Tuning a minibinder against a Longimicrobium protein

The target is a putative nucleic acid-binding protein from Longimicrobium.

Target sequence: MRQRYVIDTNVLIRHPADAVPGHVLLSAVVVQEITAGAADDAEARRWGVTLREYESLNQLLTPDSDDWYETGKILNALLRGKRSWRAGHTAAISREEQQRLLRDVLIARSARRVNAVVVTYNAGDFGKIRRFCDVRIIAPAELF

Starting minibinder: MSEEEQVASQKSQDALLKALFQLFWQQFWLERKGPTSSKDKKRLAELQEKIKATRAKLAEMRKQ

Here is the predicted structure of the unmutated complex.
């Protein structure tokens, strides 16, 4: 059985691309993140070409409607837990943290659906998600 | 097609997909650096040609 991997954006940005062992799927969520940070339209368009090519090869992971719905439930559970007792005020995660959590849950859900392993430097972020989605997580050093 | 032929074909496709992803990743890094020197522009052109060649091999395998 061939193990499949999903490479998180933080790995693509930080890890040298000398060798990629195994079978890698491209996440549409990762493409969205990279495209949003593109330096110019030409870079963004090149990622659009890459996305369509992976889609045509059935190697693109795109969250389905169930993934989007379940992501909302997971976020609700995590935010509700943060609004407990303390000091008469609600402990809200920052907007930036909420955005990262949204993307991470979508990645985790889609990876779990196809039994792919998520490769990331941010095991802590995915640790919060694993209470709700039993996705496998490894560090880049375990793959590269 | 026999199971042996199916396994061999899948291994070849997997190798080409791995190579394609690695070339995309290298292109991404070069684009983020900014390919301003003539050496960088030449490297980018080489990556683009290798990507094109790899895509062609994948397309040929899908016809078989």
């Amino acid at each position: 059985m061939r193990q499949r991997y999903v490479i998180d954006t933080n790995v693509l940005i930080r890890h040298p691309a000398d060798a990629v062992p195994g079978h890698v799927l491209l996440s549409a969520v990762v493409v969205q993140e990279i495209t949003a940070g593109a330096a110019d339209d030409a870079e963004a368009r090149r990622w659009g070409v890459t996305l369509r090519e992976y889609e045509s090869l059935n190697q693109l992971l795109t969250p389905d409607s169930d993934d989007w719905y379940e992501t909302g439930k997971i976020l609700n559970a995590l935010l509700r837990g943060k609004r407990s007792w303390r000091a008469g005020h609600t402990a809200a995660i920052s907007r930036e943290e909420q955005q990262r959590l949204l993307r991470d849950v979508l990645i985790a859900r889609s990876a779990r659906r196809v039994n792919a392993v998520v490769v990331t430097y941010n095991a802590g972020d995915f640790g919060k998600i694993r209470r709700f989605c039993d996705v496998r997580i490894i560090a880049p050093a375990e793959l590269f | 097609m026999s199971e042996e032929e199916q396994v061999a074909s899948q291994k070849s496709q997997d190798a080409l997909l791995k190579a394609l992803f690695q070339l995309f990743w290298q292109q991404f890094w070069l684009e983020r650096k900014g390919p301003t020197s003539s050496k960088d522009k030449k490297r980018l052109a080489e990556l683009q040609e290798k990507i094109k060649a790899t895509r062609a091999k994948l397309a040929e395998m899908r016809k078989q």

Nothing here was tested at the bench: every structure and every effect on binding is a model's prediction.

The first mutant, W25L, is predicted to be deleterious. It trades a large aromatic ring in the binder's first helix for a smaller side chain. Neither version can be placed reliably on the target, so contacts offer no explanation, and the starting design remains the reference.

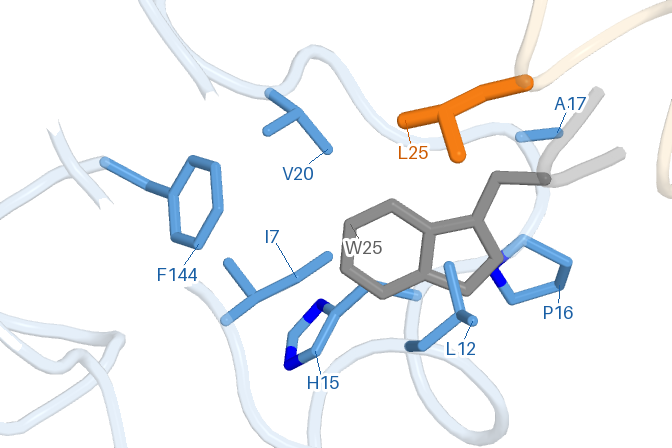
W25L, with the old side chain in gray, the new one in orange and target residues, including L12, H15 and V20, in blue. Here and below, any dashes link polar atoms that lie close in one sampled model; the discussion ignores those that don't recur across predictions.

F21R is also predicted to be deleterious. A charge replaces a hydrophobic ring one turn earlier in the helix, but the binding position stays uncertain.

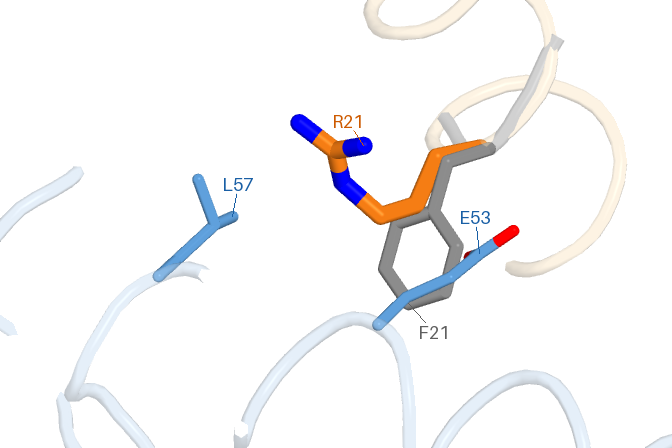
F21R near target E53 and L57, with the old binder laid onto the new pose.

For R32L, which removes a positive charge from that helix, the prediction is deleterious. Again there are no trustworthy contacts to compare.

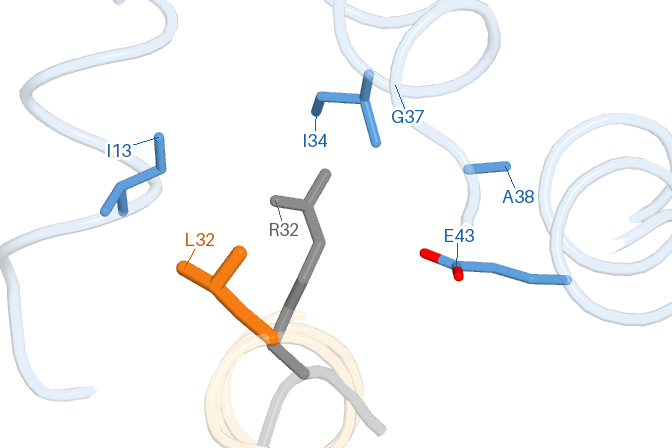
R32L with target I13, I34 and E43.

Q6R, near the binder's N-terminus, is predicted to be beneficial and becomes the reference. The binder now has a defined place on the target, yet R6 makes no consistent contact with it, so the gain has no direct explanation.

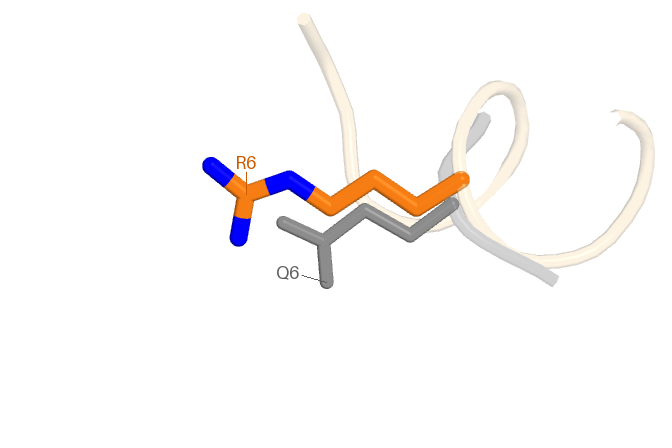
Q6R, with the old binder laid onto the new pose and no target residue close enough to draw.

R32E is predicted to be strongly deleterious. In the reference, R32 just grazes target I13, G37 and E43; with glutamate, the binder's placement becomes uncertain. Losing a positive charge near the acidic E43 may be to blame.

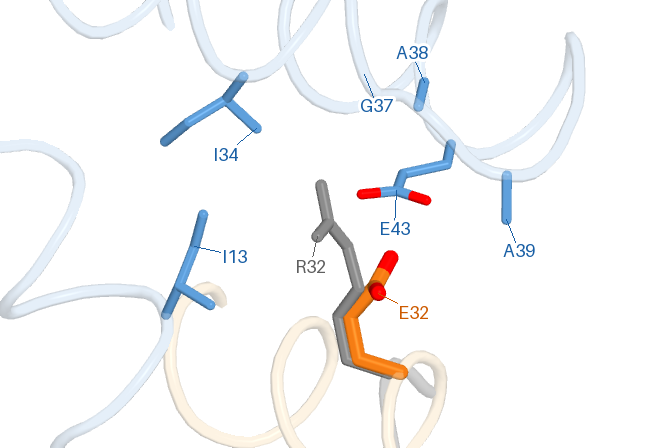
R32E near target I13, G37 and E43, with the mutant laid onto the earlier design's pose.

The prediction for L17V is deleterious. Binder L17 rests against target L57 and Q59, while the mutant has no reliable pose. Valine is shorter and less comfortable in a helix, and either could matter.

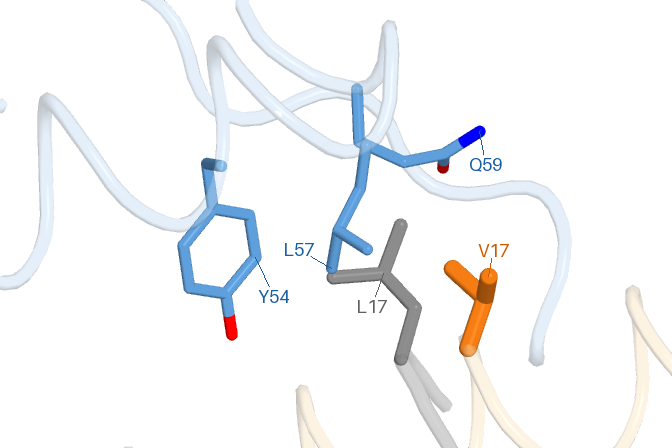
L17V with target Y54, L57 and Q59.

W25I is predicted to be highly deleterious. The tryptophan nestles among target I7, V11, L12, H15, A17, V20 and F144 and hydrogen bonds to the L12 backbone. With isoleucine, the pose is no longer dependable. Like leucine earlier, it probably fills too little of this largely hydrophobic pocket, and neither side chain can donate that bond.

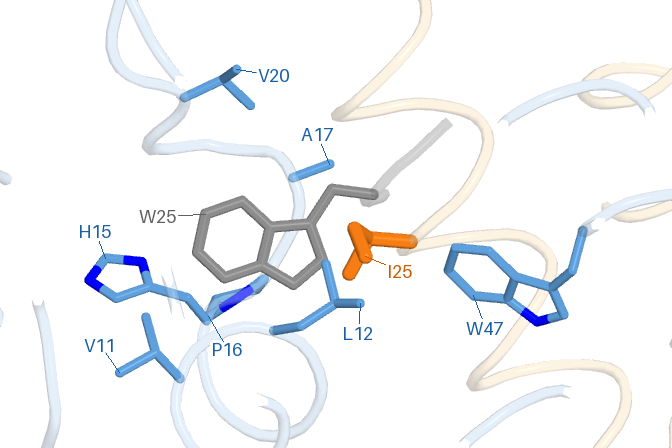
W25I with target V11, L12, H15 and V20.

R32M comes out as strongly deleterious in the prediction. The light contacts with target I13, G37 and E43 give way to an uncertain pose. Methionine is long and flexible too, so the common thread with leucine and glutamate seems to be the loss of arginine's charged tip.

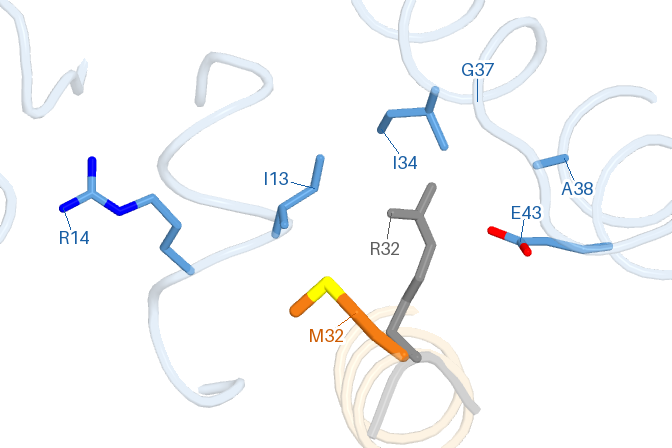
R32M near target I13, G37 and E43, with the mutant laid onto the earlier design's pose.

D14E is predicted to be strongly beneficial and joins Q6R in the reference. In the binder's first helix, aspartate only brushes target H23, whereas glutamate hydrogen bonds to target Q59. The charge is unchanged, so the extra reach probably helps. Binder L17 also gains target E53, and binder K18 meets target V20 and hydrogen bonds to the G22 backbone, although binder F21 loses target I7.

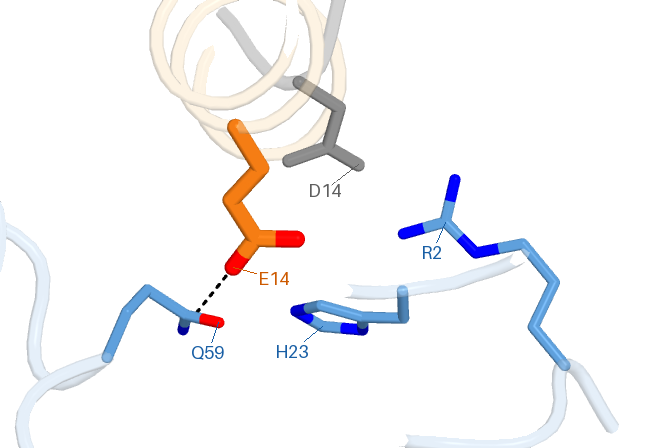
D14E with target R2, H23 and Q59.

A strongly deleterious effect is predicted for E31R. Binder E31 forms a salt bridge with target R46. Arginine still touches that residue but sets one positive charge against another, which likely outweighs the new hydrophobic contacts of binder F21 and W29.

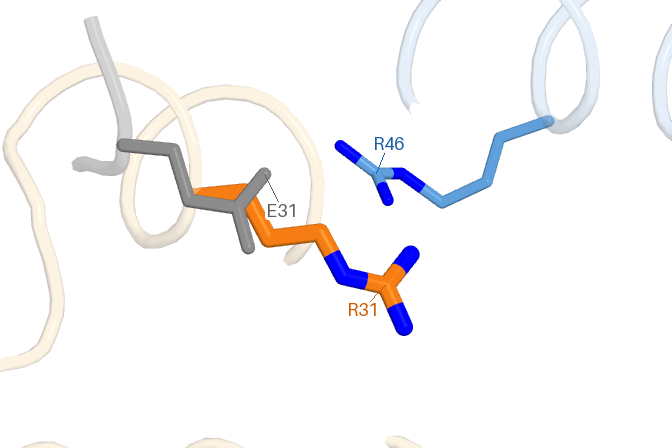
E31R with target R46.

Q26E, E49A and R55V together are predicted to be beneficial, and all three enter the reference. Binder position 26 touches target A17 before and after, while position 49, in the second helix, has no persistent contact either way. Further along that helix, R55V gives up a salt bridge to target E53 but keeps touching it and adds the hydrophobic L57. The pose shifts, moving binder L17 from target E53 and Y54 toward H23 and giving the backbone of binder L20 a hydrogen bond to Y54. No single mutation can take the credit.

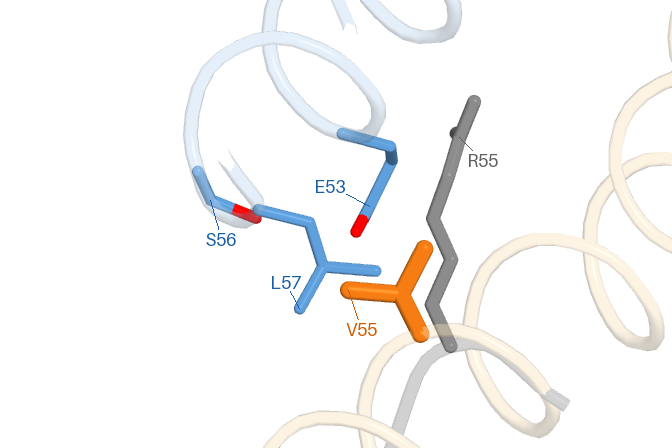
R55V near target E53, S56 and L57, with the old binder laid onto the new pose.

L20N is predicted to be neutral, and the reference keeps its leucine. Binder L20 lies against target Y54, which asparagine hardly reaches, and the backbone hydrogen bond disappears. Binder F21 picks up Y54 instead, which may compensate.

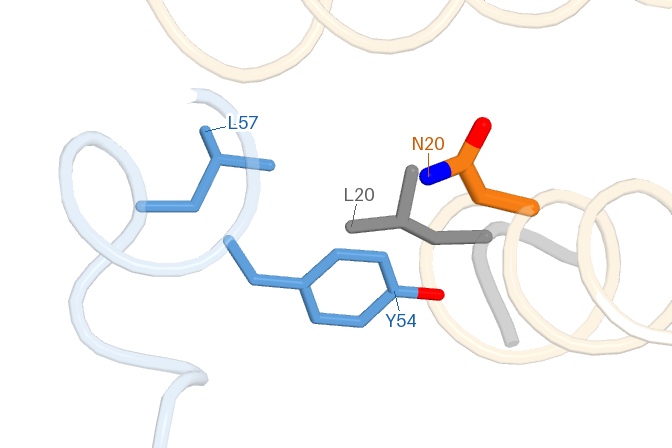
L20N with target Y54 and L57.

With F21M, the predicted effect is deleterious. The phenylalanine contacts target I7, L12, V20, V24 and L26, whereas methionine retains only V20 and V24. A broad ring appears to suit this hydrophobic patch better than a flexible chain, consistent with the earlier result for arginine.

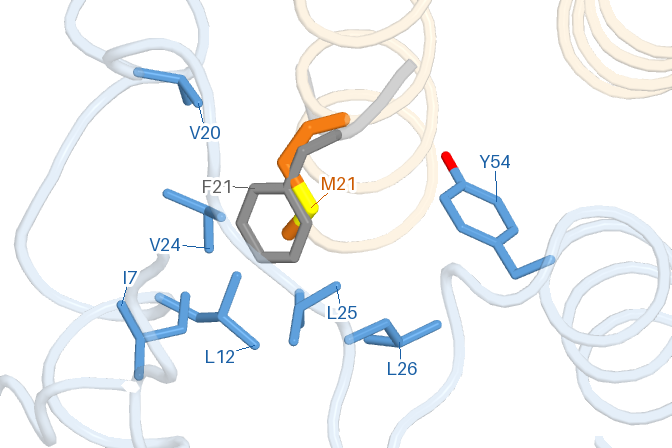
F21M with target I7, L12, V20, V24 and L26.

L44A, in the binder's second helix, is predicted to be markedly deleterious. Leucine leans on target R46, and alanine makes no lasting target contact. Contacts along the first helix also rearrange, with binder F21 losing target L26, so L44 may both cover R46 and help position the helices.

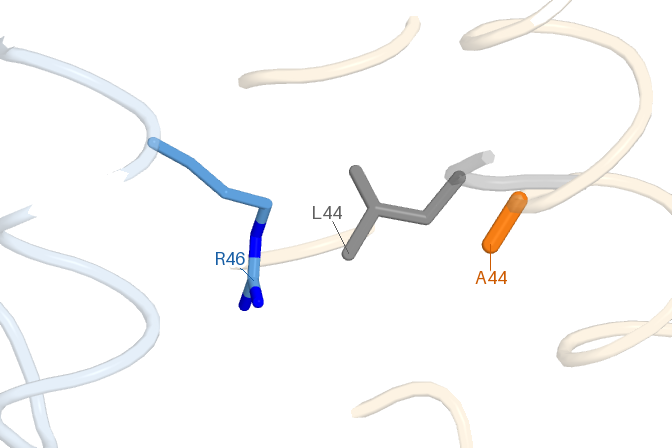
L44A with target R46.

The combination of L17Y, F21M and F24M is predicted to be strongly deleterious. In the reference, binder L17 touches target H23 and Q59, F21 occupies its hydrophobic patch, and F24 sits against target L12, L26, I34, W47 and Y54. The mutant cannot be placed reliably. Removing both rings plausibly hollows out the interface, but only F21M has been tried alone, so the shares of the other two are unknown.

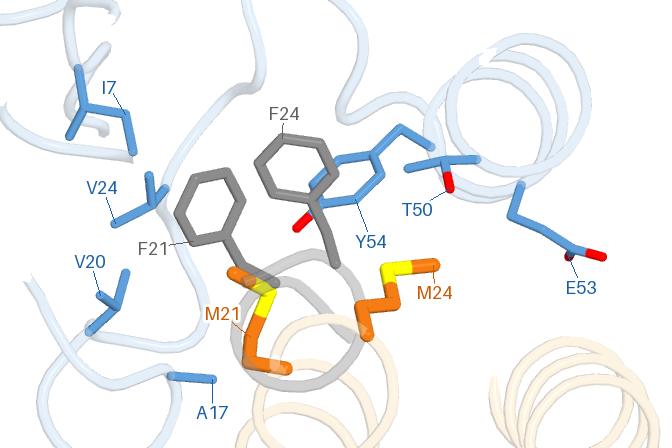
F21M and F24M with target I7, V20, V24 and Y54.

W29Y is predicted to be deleterious. Binder W29 contacts target I13 and H15 and hydrogen bonds to the H15 backbone. Tyrosine lies against target R14, H15 and P16 without that bond, and the pose shifts. Tryptophan's shape and ring NH seem to matter beyond simply being aromatic.

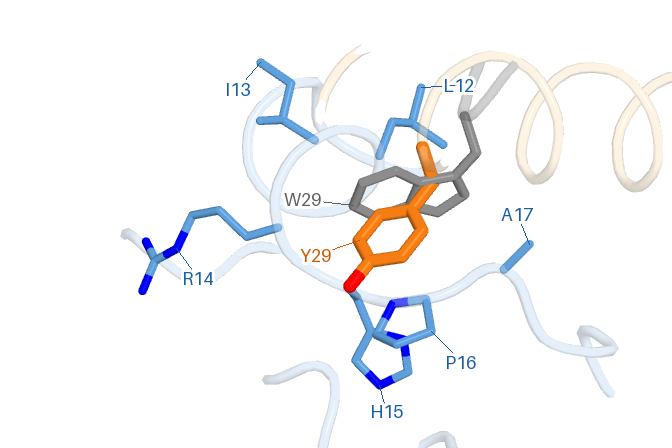
W29Y with target I13, R14, H15 and P16.

The best design overall carries Q6R, D14E, Q26E, E49A and R55V. It is predicted to be a large improvement on the start, with a confidently modelled interface.

Final minibinder: MSEEERVASQKSQEALLKALFQLFWEQFWLERKGPTSSKDKKRLAELQAKIKATVAKLAEMRKQ

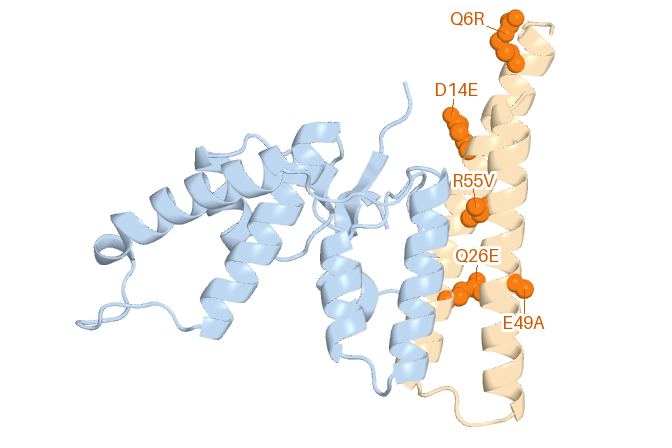
The final complex, with the target in pale blue, the binder in pale orange and side chains that differ from the start as orange spheres.

For this target, the predictions favor an aromatic face on the binder's first helix. F21 and W25 cover the hydrophobic surface around target I7, L12 and V20, and W25 and W29 hydrogen bond to the target backbone. Binder F24 and F28 extend that face toward target I34, though neither was mutated alone.

Around this core, the predictions favor glutamate at binder position 14, which in the final model forms a salt bridge with target R2, along with glutamate at 31 for target R46 and arginine at 32. Leucine is preferred at binder positions 17 and 44, while 20 tolerates asparagine. Arginine at 6 is favored for reasons the contacts don't show, and E26, A49 and V55 only as a set. The changes to avoid are shrinking the aromatics at 21, 25 and 29, shortening L17 or L44, removing the positive charge at 32, and placing one at 31 opposite target R46.